The binder covers a largely helical face of a DUF1836 domain-containing protein from Vagococcus, along with the neighbouring loops. This surface mixes exposed aromatic rings with many acidic side chains, and the 63-residue minibinder lays two helices across it.

Target sequence: MDRQKTSWQTDLREIHLPRWSELPDIELYMDQLVTLVERYTAPFKVDQTGDSLLTSSMVNNYVKQKLIPAPQKKKYEKRHLARLIIITILKQAFDISIVQAGIKWQMETSDYRYAYDQFCTQMEDTIQLFLGAEDVVKFEIDVADLDFRPIQMATIALTSKLVTEKSLNILTHVENTQSKGEI

Starting binder: MTEEERLERELRRLQGELDRYMADRVAGGLSLAEYRETRRAYREVYREYRRVFRRLKAVRRRQ

Predicted complex (target, then binder):
């Protein structure tokens, strides 16, 4: 009970999204791909007993919708993994059409590696703004660079939503657990 | 030197700067204070990287 209330804040504060250089540079089959994405995105899951954030059906749909490249001979690689991590996180707060628009824009402005690393860095920076030490108060939004605004705002929305949901999940589960313990 | 060649060289330079920042971050040796000091520099390099990337892509499309 008390551990659950403090654990999610600590887990989220200490989150490390693996950067491009830390991702496995091997060919992956679908089940390996989904397993890795689930592991890397687990901190964004509100209820650990709930549905998976990514399924093989979702991956197939993302290929059909051209959100990720098609696999070659049923094998996926590092750029599929990186893209799926981003898609899986963003879908927690945004409709797929908005995610698709962001991917299209990303492809005009950067390659996979640097866009992925930038997303990871921005996401972690935003989490530190909400949950980190006082000296992260200097979070900057560059209003003069409209290209940078969407990712800043998206990560703020994701973090705000996640903190709200985790706080409420604990509050409702604490009440249920206290009721069951009395029974 | 062509515009394309100049932009390619500049892109490689900016990529090197981004790579150095990410290597330091992955190594996990940055204190929170050190991270804050480098964060602004990283964002400035990334902004310029995107500008050069877009320009290079536009030049290549015209050819």

All structures and binding effects here are computed, and would need experiments to confirm them. Mutations are always in the binder, and each variant is compared with the baseline, the best design so far.

## Trial 1: Arg50Lys

Binder Arg50 rests against target Trp105, Thr109 and Asp147, hydrogen bonding to the Asp147 backbone. In which direction does Arg50Lys push predicted binding?

Sharply downward, with no reliable bound arrangement. Lysine keeps the charge, so arginine's flat, hydrogen-bonding guanidinium group is probably what matters.

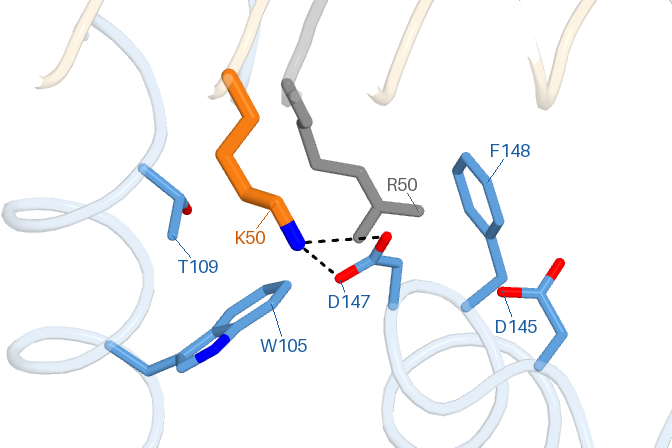
Arg50Lys near target Trp105, Thr109 and Asp147, with the old side chain gray, the new one orange and target residues blue. Each close-up shows one of several predicted models, with close polar atoms joined by dashes; only those that persist from model to model count as bonds in the text.

## Trial 2: Tyr46Asn

Binder Tyr46 sits among target Tyr114, Gln118 and Phe148 and hydrogen bonds to Ser110. Is Tyr46Asn expected to keep, gain or lose binding?

Likely to lose it. Asparagine reaches only Tyr114, which also loses its contacts with binder Gln15 and Asp19. The small amide apparently cannot fill the ring's space.

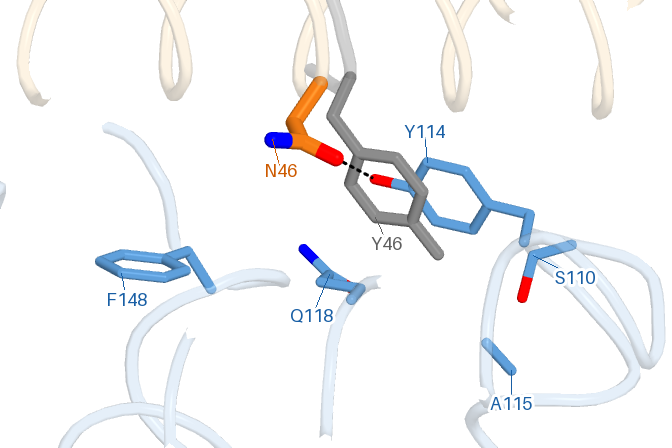
Tyr46Asn beside target Ser110, Tyr114, Gln118 and Phe148.

## Trial 3: Tyr49Lys

Binder Tyr49 lies against target Ser110 and Tyr114 and hydrogen bonds to the Asp111 backbone. Is modelled binding stronger or weaker with Tyr49Lys?

Much weaker, and no convincing complex forms. A flexible cation seems a poor substitute for the ring and its hydroxyl, even beside an aspartate.

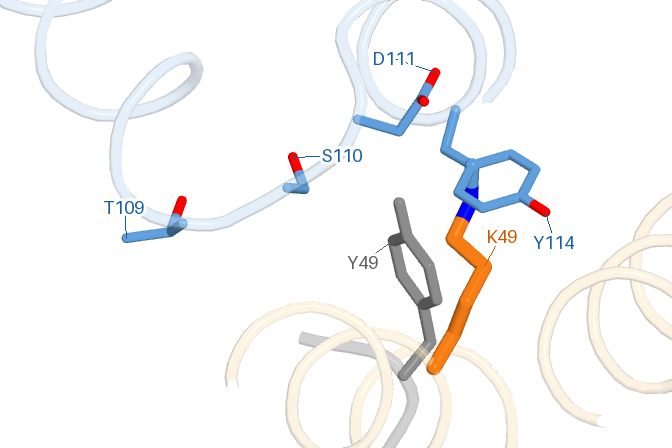
Tyr49Lys beside target Ser110, Asp111 and Tyr114.

## Trial 4: Met22Asp and Arg39Lys

Binder Met22 touches target Arg19 and Asp117, while binder Arg39 forms a salt bridge with Asp125. Would Met22Asp with Arg39Lys be a step backward?

Yes, predicted binding worsens greatly, and the binder's placement becomes uncertain. Asp117 may repel the new aspartate, or lysine may bridge less well; this pair cannot tell us which.

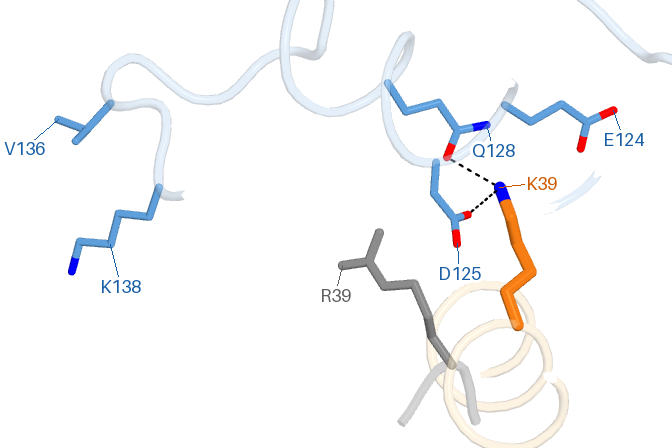
Arg39Lys near target Glu124 and Asp125.

## Trial 5: Asp19Trp and Arg36Val

Binder Asp19 pairs with target Arg113 and hydrogen bonds to Tyr114, whereas binder Arg36 only grazes Val137 and Lys138. Which way do Asp19Trp and Arg36Val move computed binding?

Far downward, leaving no dependable model of the complex. Trading a salt bridge for a bulky ring is a plausible cause, though valine, which suits helices poorly, could contribute.

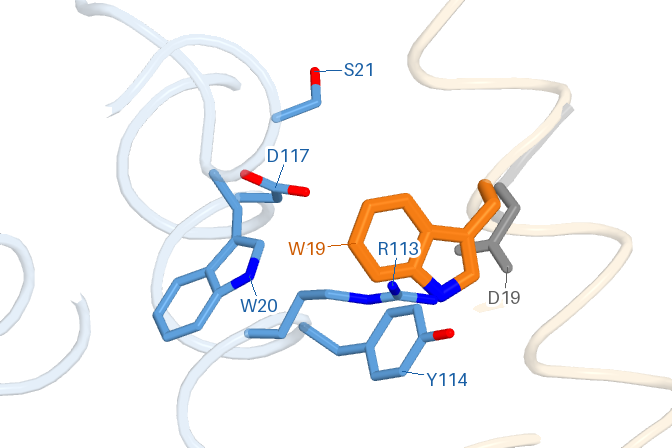
Asp19Trp, laid onto the baseline's pose, near target Arg113 and Tyr114.

## Trial 6: Arg47His and Phe53Leu

Binder Arg47 forms salt bridges with target Asp142 and Asp145, and binder Phe53 covers the stretch from Glu108 to Asp111. Should we expect Arg47His with Phe53Leu to keep, gain or lose binding?

A loss is likely. Histidine hydrogen bonds to target Asp147 but makes neither bridge, and leucine touches only Ser110. Lost charge pairing and reduced coverage may both matter.

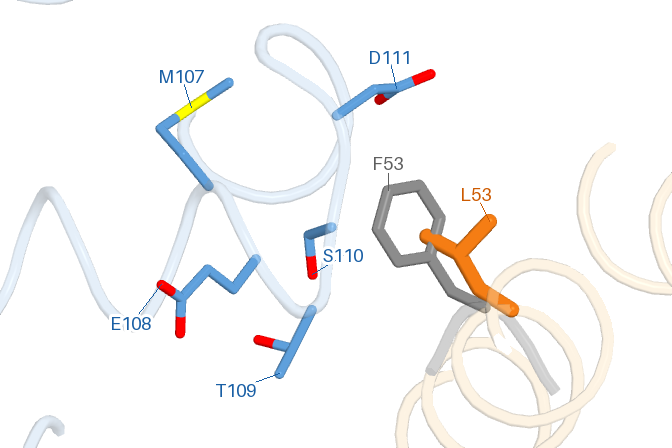
Phe53Leu beside the target stretch from Met107 to Asp111.

## Trial 7: Arg36Ala

Binder Arg36 makes only glancing contact with target Val137 and Lys138. Stronger or weaker: which describes predicted binding with Arg36Ala?

Stronger, and Arg36Ala joins the baseline. Alanine has no lasting target contact, but binder Tyr46 gains hydrogen bonds to the backbone of target Tyr114 and Ala115, while some others disappear. The benefit looks indirect, perhaps from a steadier helix or less positive charge near Lys138.

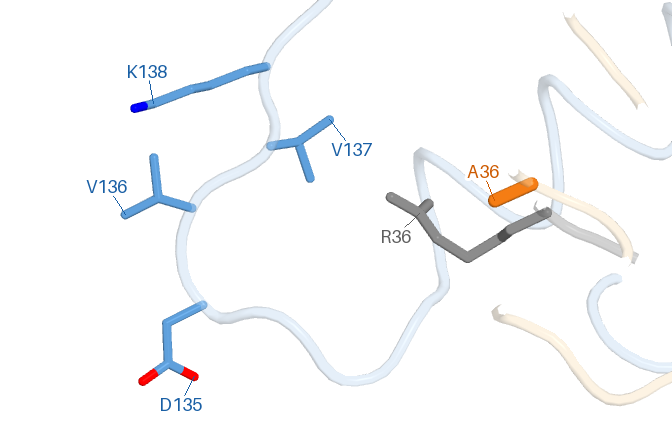
Arg36Ala near target Val137 and Lys138.

## Trial 8: Arg43Phe and Arg54Tyr

Binder Arg43 now leans on target Phe148, and binder Arg54 pairs with Asp147. Would Arg43Phe with Arg54Tyr set the binder back?

No, it is a predicted step forward, and both enter the baseline. Phenylalanine nestles against target Gln118, Gln122 and Phe148, while tyrosine merely brushes Glu108. The broader packing at position 43 could explain the gain, but neither mutation is tested alone.

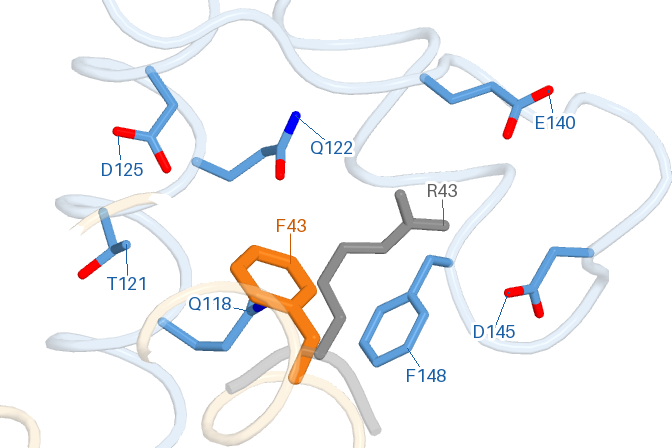
Arg43Phe among target Gln118, Gln122 and Phe148.

## Trial 9: Tyr42Thr and Arg47Phe

Binder Tyr42 contacts target Gln118 and Thr121, while binder Arg47 now bridges Asp145 and Asp147 and touches Phe148. Where do Tyr42Thr and Arg47Phe send modelled binding?

Steeply downward, with no trustworthy placement. Threonine probably covers less of the target helix, and phenylalanine offers the acidic loop no countercharge. Either could be responsible.

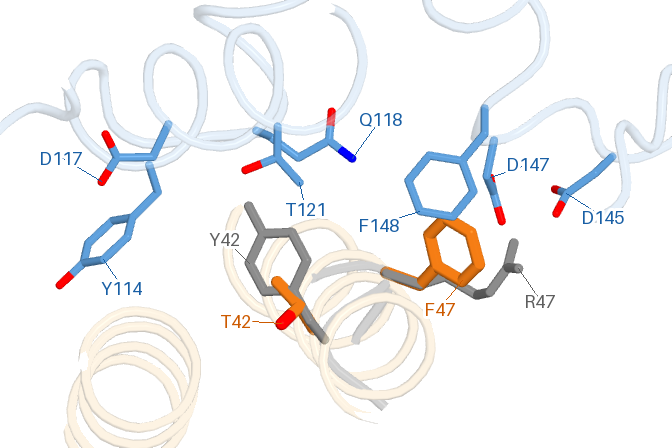
Tyr42Thr and Arg47Phe, laid onto the baseline's pose, near target Gln118, Thr121, Asp145 and Asp147.

## Trial 10: Leu18Phe and Phe53His

Binder Leu18 touches target Tyr114, and binder Phe53 spans Glu108 to Asp111. Is Leu18Phe with Phe53His expected to keep, gain or lose binding?

Likely to lose a great deal. The new phenylalanine reaches target Tyr114 and Asp117; histidine touches Thr109 and Ser110 and hydrogen bonds to Asp111. Binder Lys57 loses its salt bridge to Glu108. A smaller, more polar ring at 53 may hurt, but the contacts hardly explain so large a drop.

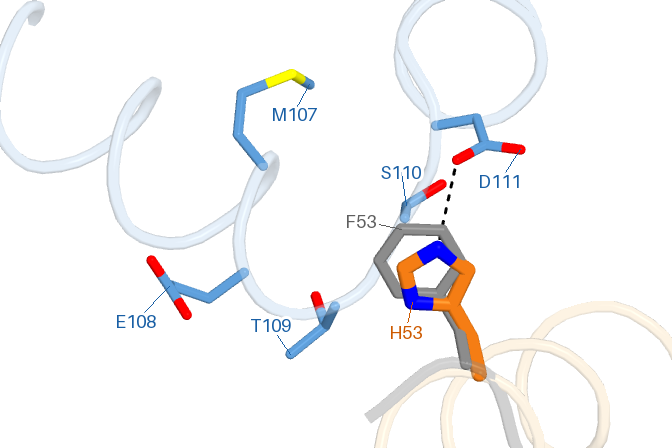
Phe53His beside target Glu108, Thr109, Ser110 and Asp111.

## Trial 11: Tyr49Arg and Lys57Ile

Binder Tyr49 meets target Ser110, Asp111 and Tyr114, while binder Lys57 pairs with Glu108 and hydrogen bonds to the Met107 backbone. Do Tyr49Arg and Lys57Ile make computed binding stronger or weaker?

Far weaker, without a credible docked structure. As with lysine, a cation probably cannot replace the ring at 49, although isoleucine also gives up the polar contacts at 57.

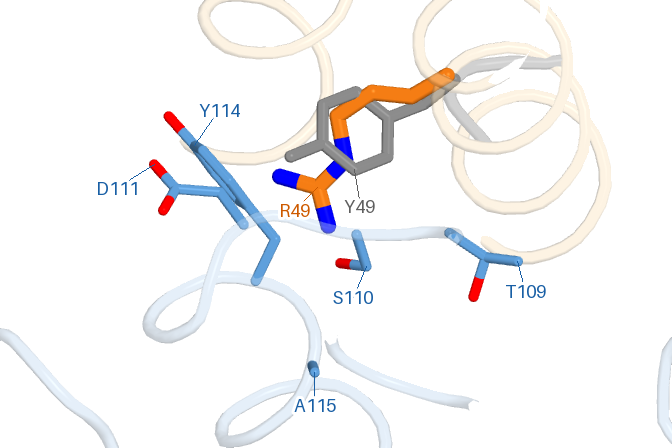
Tyr49Arg, laid onto the baseline's pose, near target Ser110, Asp111 and Tyr114.

## Trial 12: Arg25Tyr

Binder Arg25 forms salt bridges with target Glu124 and Asp125 but sits near the target's positive Arg19. Would Arg25Tyr be a step backward?

No, the prediction is more like standing still, and the baseline stays. Tyrosine rests against target His16 and Arg19 and hydrogen bonds to Glu124. New packing and reduced repulsion may offset the lost bridges.

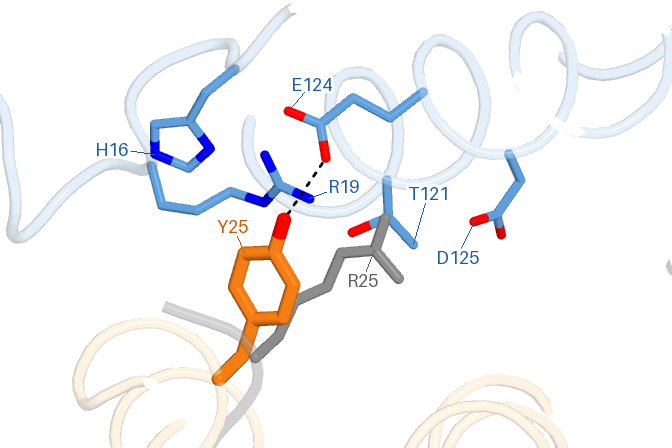
Arg25Tyr near target His16, Arg19 and Glu124.

## Trial 13: Leu32Val and Arg47Glu

Binder Leu32 lies along target Asp135, Val136 and Val137, and binder Arg47 pairs with Asp145 and Asp147. In which direction do Leu32Val and Arg47Glu push predicted binding?

Strongly downward, and the binder finds no clear position. The acidic loop probably repels glutamate, though the shorter valine may also cost packing.

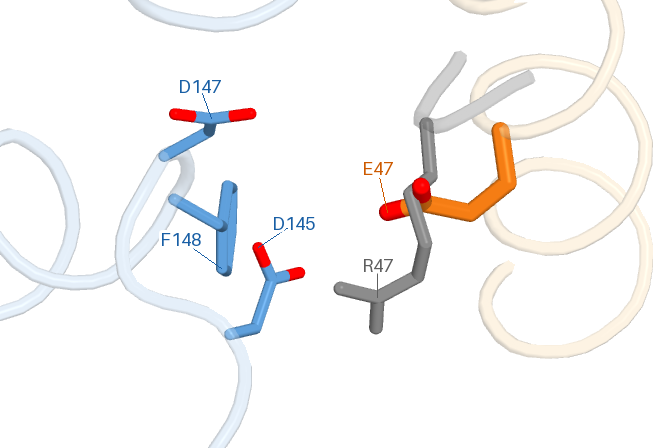
Arg47Glu beside target Asp145, Asp147 and Phe148.

## Trial 14: Tyr35Gln

Binder Tyr35 hydrogen bonds to target Asp125 and touches Val137. Should Tyr35Gln keep, gain or lose binding?

It is expected to keep it, and the baseline is unchanged. Glutamine makes no persistent contact, while binder Ala36 now meets Val137. The tyrosine's interactions appear dispensable.

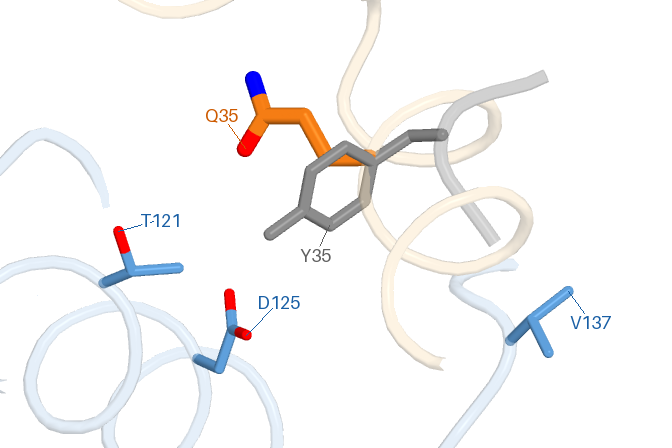
Tyr35Gln near target Thr121, Asp125 and Val137.

## Trial 15: Arg25Met and Tyr54Arg

Binder Arg25 still bridges target Glu124 and Asp125 near Arg19, and binder Tyr54 scarcely reaches Glu108. Is modelled binding stronger or weaker with Arg25Met and Tyr54Arg?

Stronger, and both are carried forward. Methionine has no consistent target partner, the restored Arg54 rests on target Thr109, and binder Gln15 gains a hydrogen bond to Asp111. Less repulsion from Arg19 might help, but Arg25Tyr removed the same charge without a gain, and neither mutation can be credited alone.

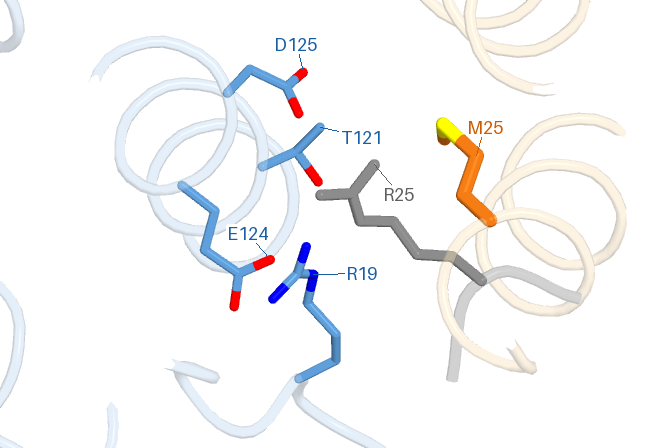
Arg25Met near target Arg19, Glu124 and Asp125.

## Trial 16: Gln15Phe and Tyr35Asn

Binder Gln15 hydrogen bonds to target Asp111 and touches Tyr114, while binder Tyr35 hydrogen bonds to Asp125. Would Gln15Phe with Tyr35Asn be a step backward?

Yes, predicted binding falls sharply, with no well-defined complex. Since position 35 tolerated glutamine, suspicion falls on the bulky, nonpolar ring at 15, though asparagine could also weaken the binder's helix.

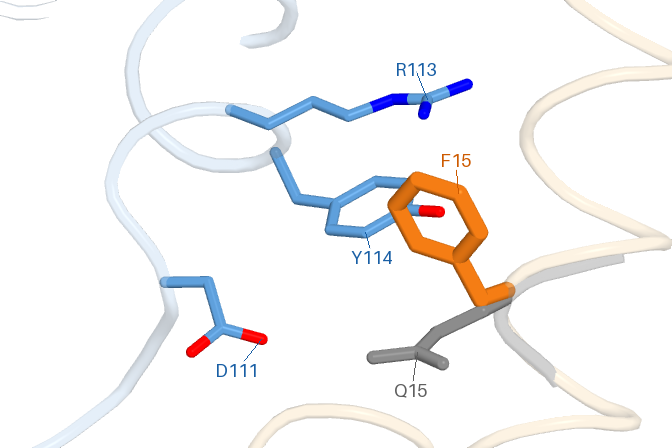
Gln15Phe, laid onto the baseline's pose, near target Asp111, Arg113 and Tyr114.

## What this target wants

The best design comes from trial 15. It differs from the start by Arg25Met, Arg36Ala and Arg43Phe, and is predicted to bind far better, with a confidently modelled interface.

Final binder: MTEEERLERELRRLQGELDRYMADMVAGGLSLAEYAETRRAYFEVYREYRRVFRRLKAVRRRQ

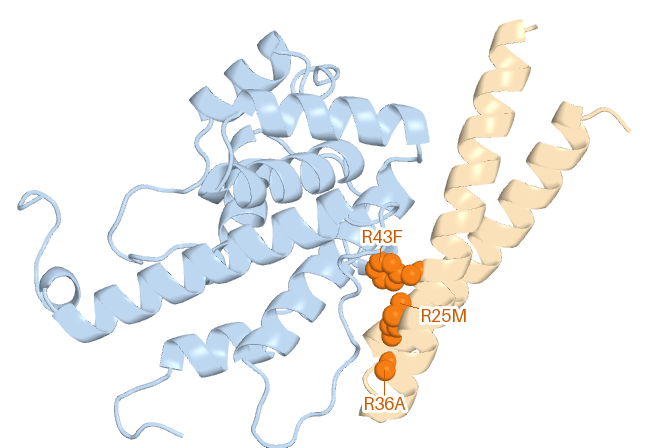
The final complex, with the target pale blue, the binder pale orange and the side chains that differ from the start as orange spheres.

The predictions favor a second binder helix rich in aromatic rings and well-placed positive charges. Single mutations make the clearest case for binder Tyr46 and Tyr49, around target Tyr114, and for binder Arg50, against target Trp105 and Asp147. Paired mutations suggest, less firmly, phenylalanine at binder positions 43 and 53, arginine at 47 facing the acidic loop, and arginine at 39 facing target Asp125. On the first helix, they point toward keeping polar Gln15 and Asp19 and hydrophobic Leu18 and Met22.

The binder's margins allow more freedom: position 36 prefers alanine to arginine, 25 accepts tyrosine or methionine, and 35 tolerates glutamine. The predictions argue against replacing the central rings with small or charged side chains, placing an acid opposite target Asp145 and Asp147, or treating lysine as a stand-in for binder Arg50.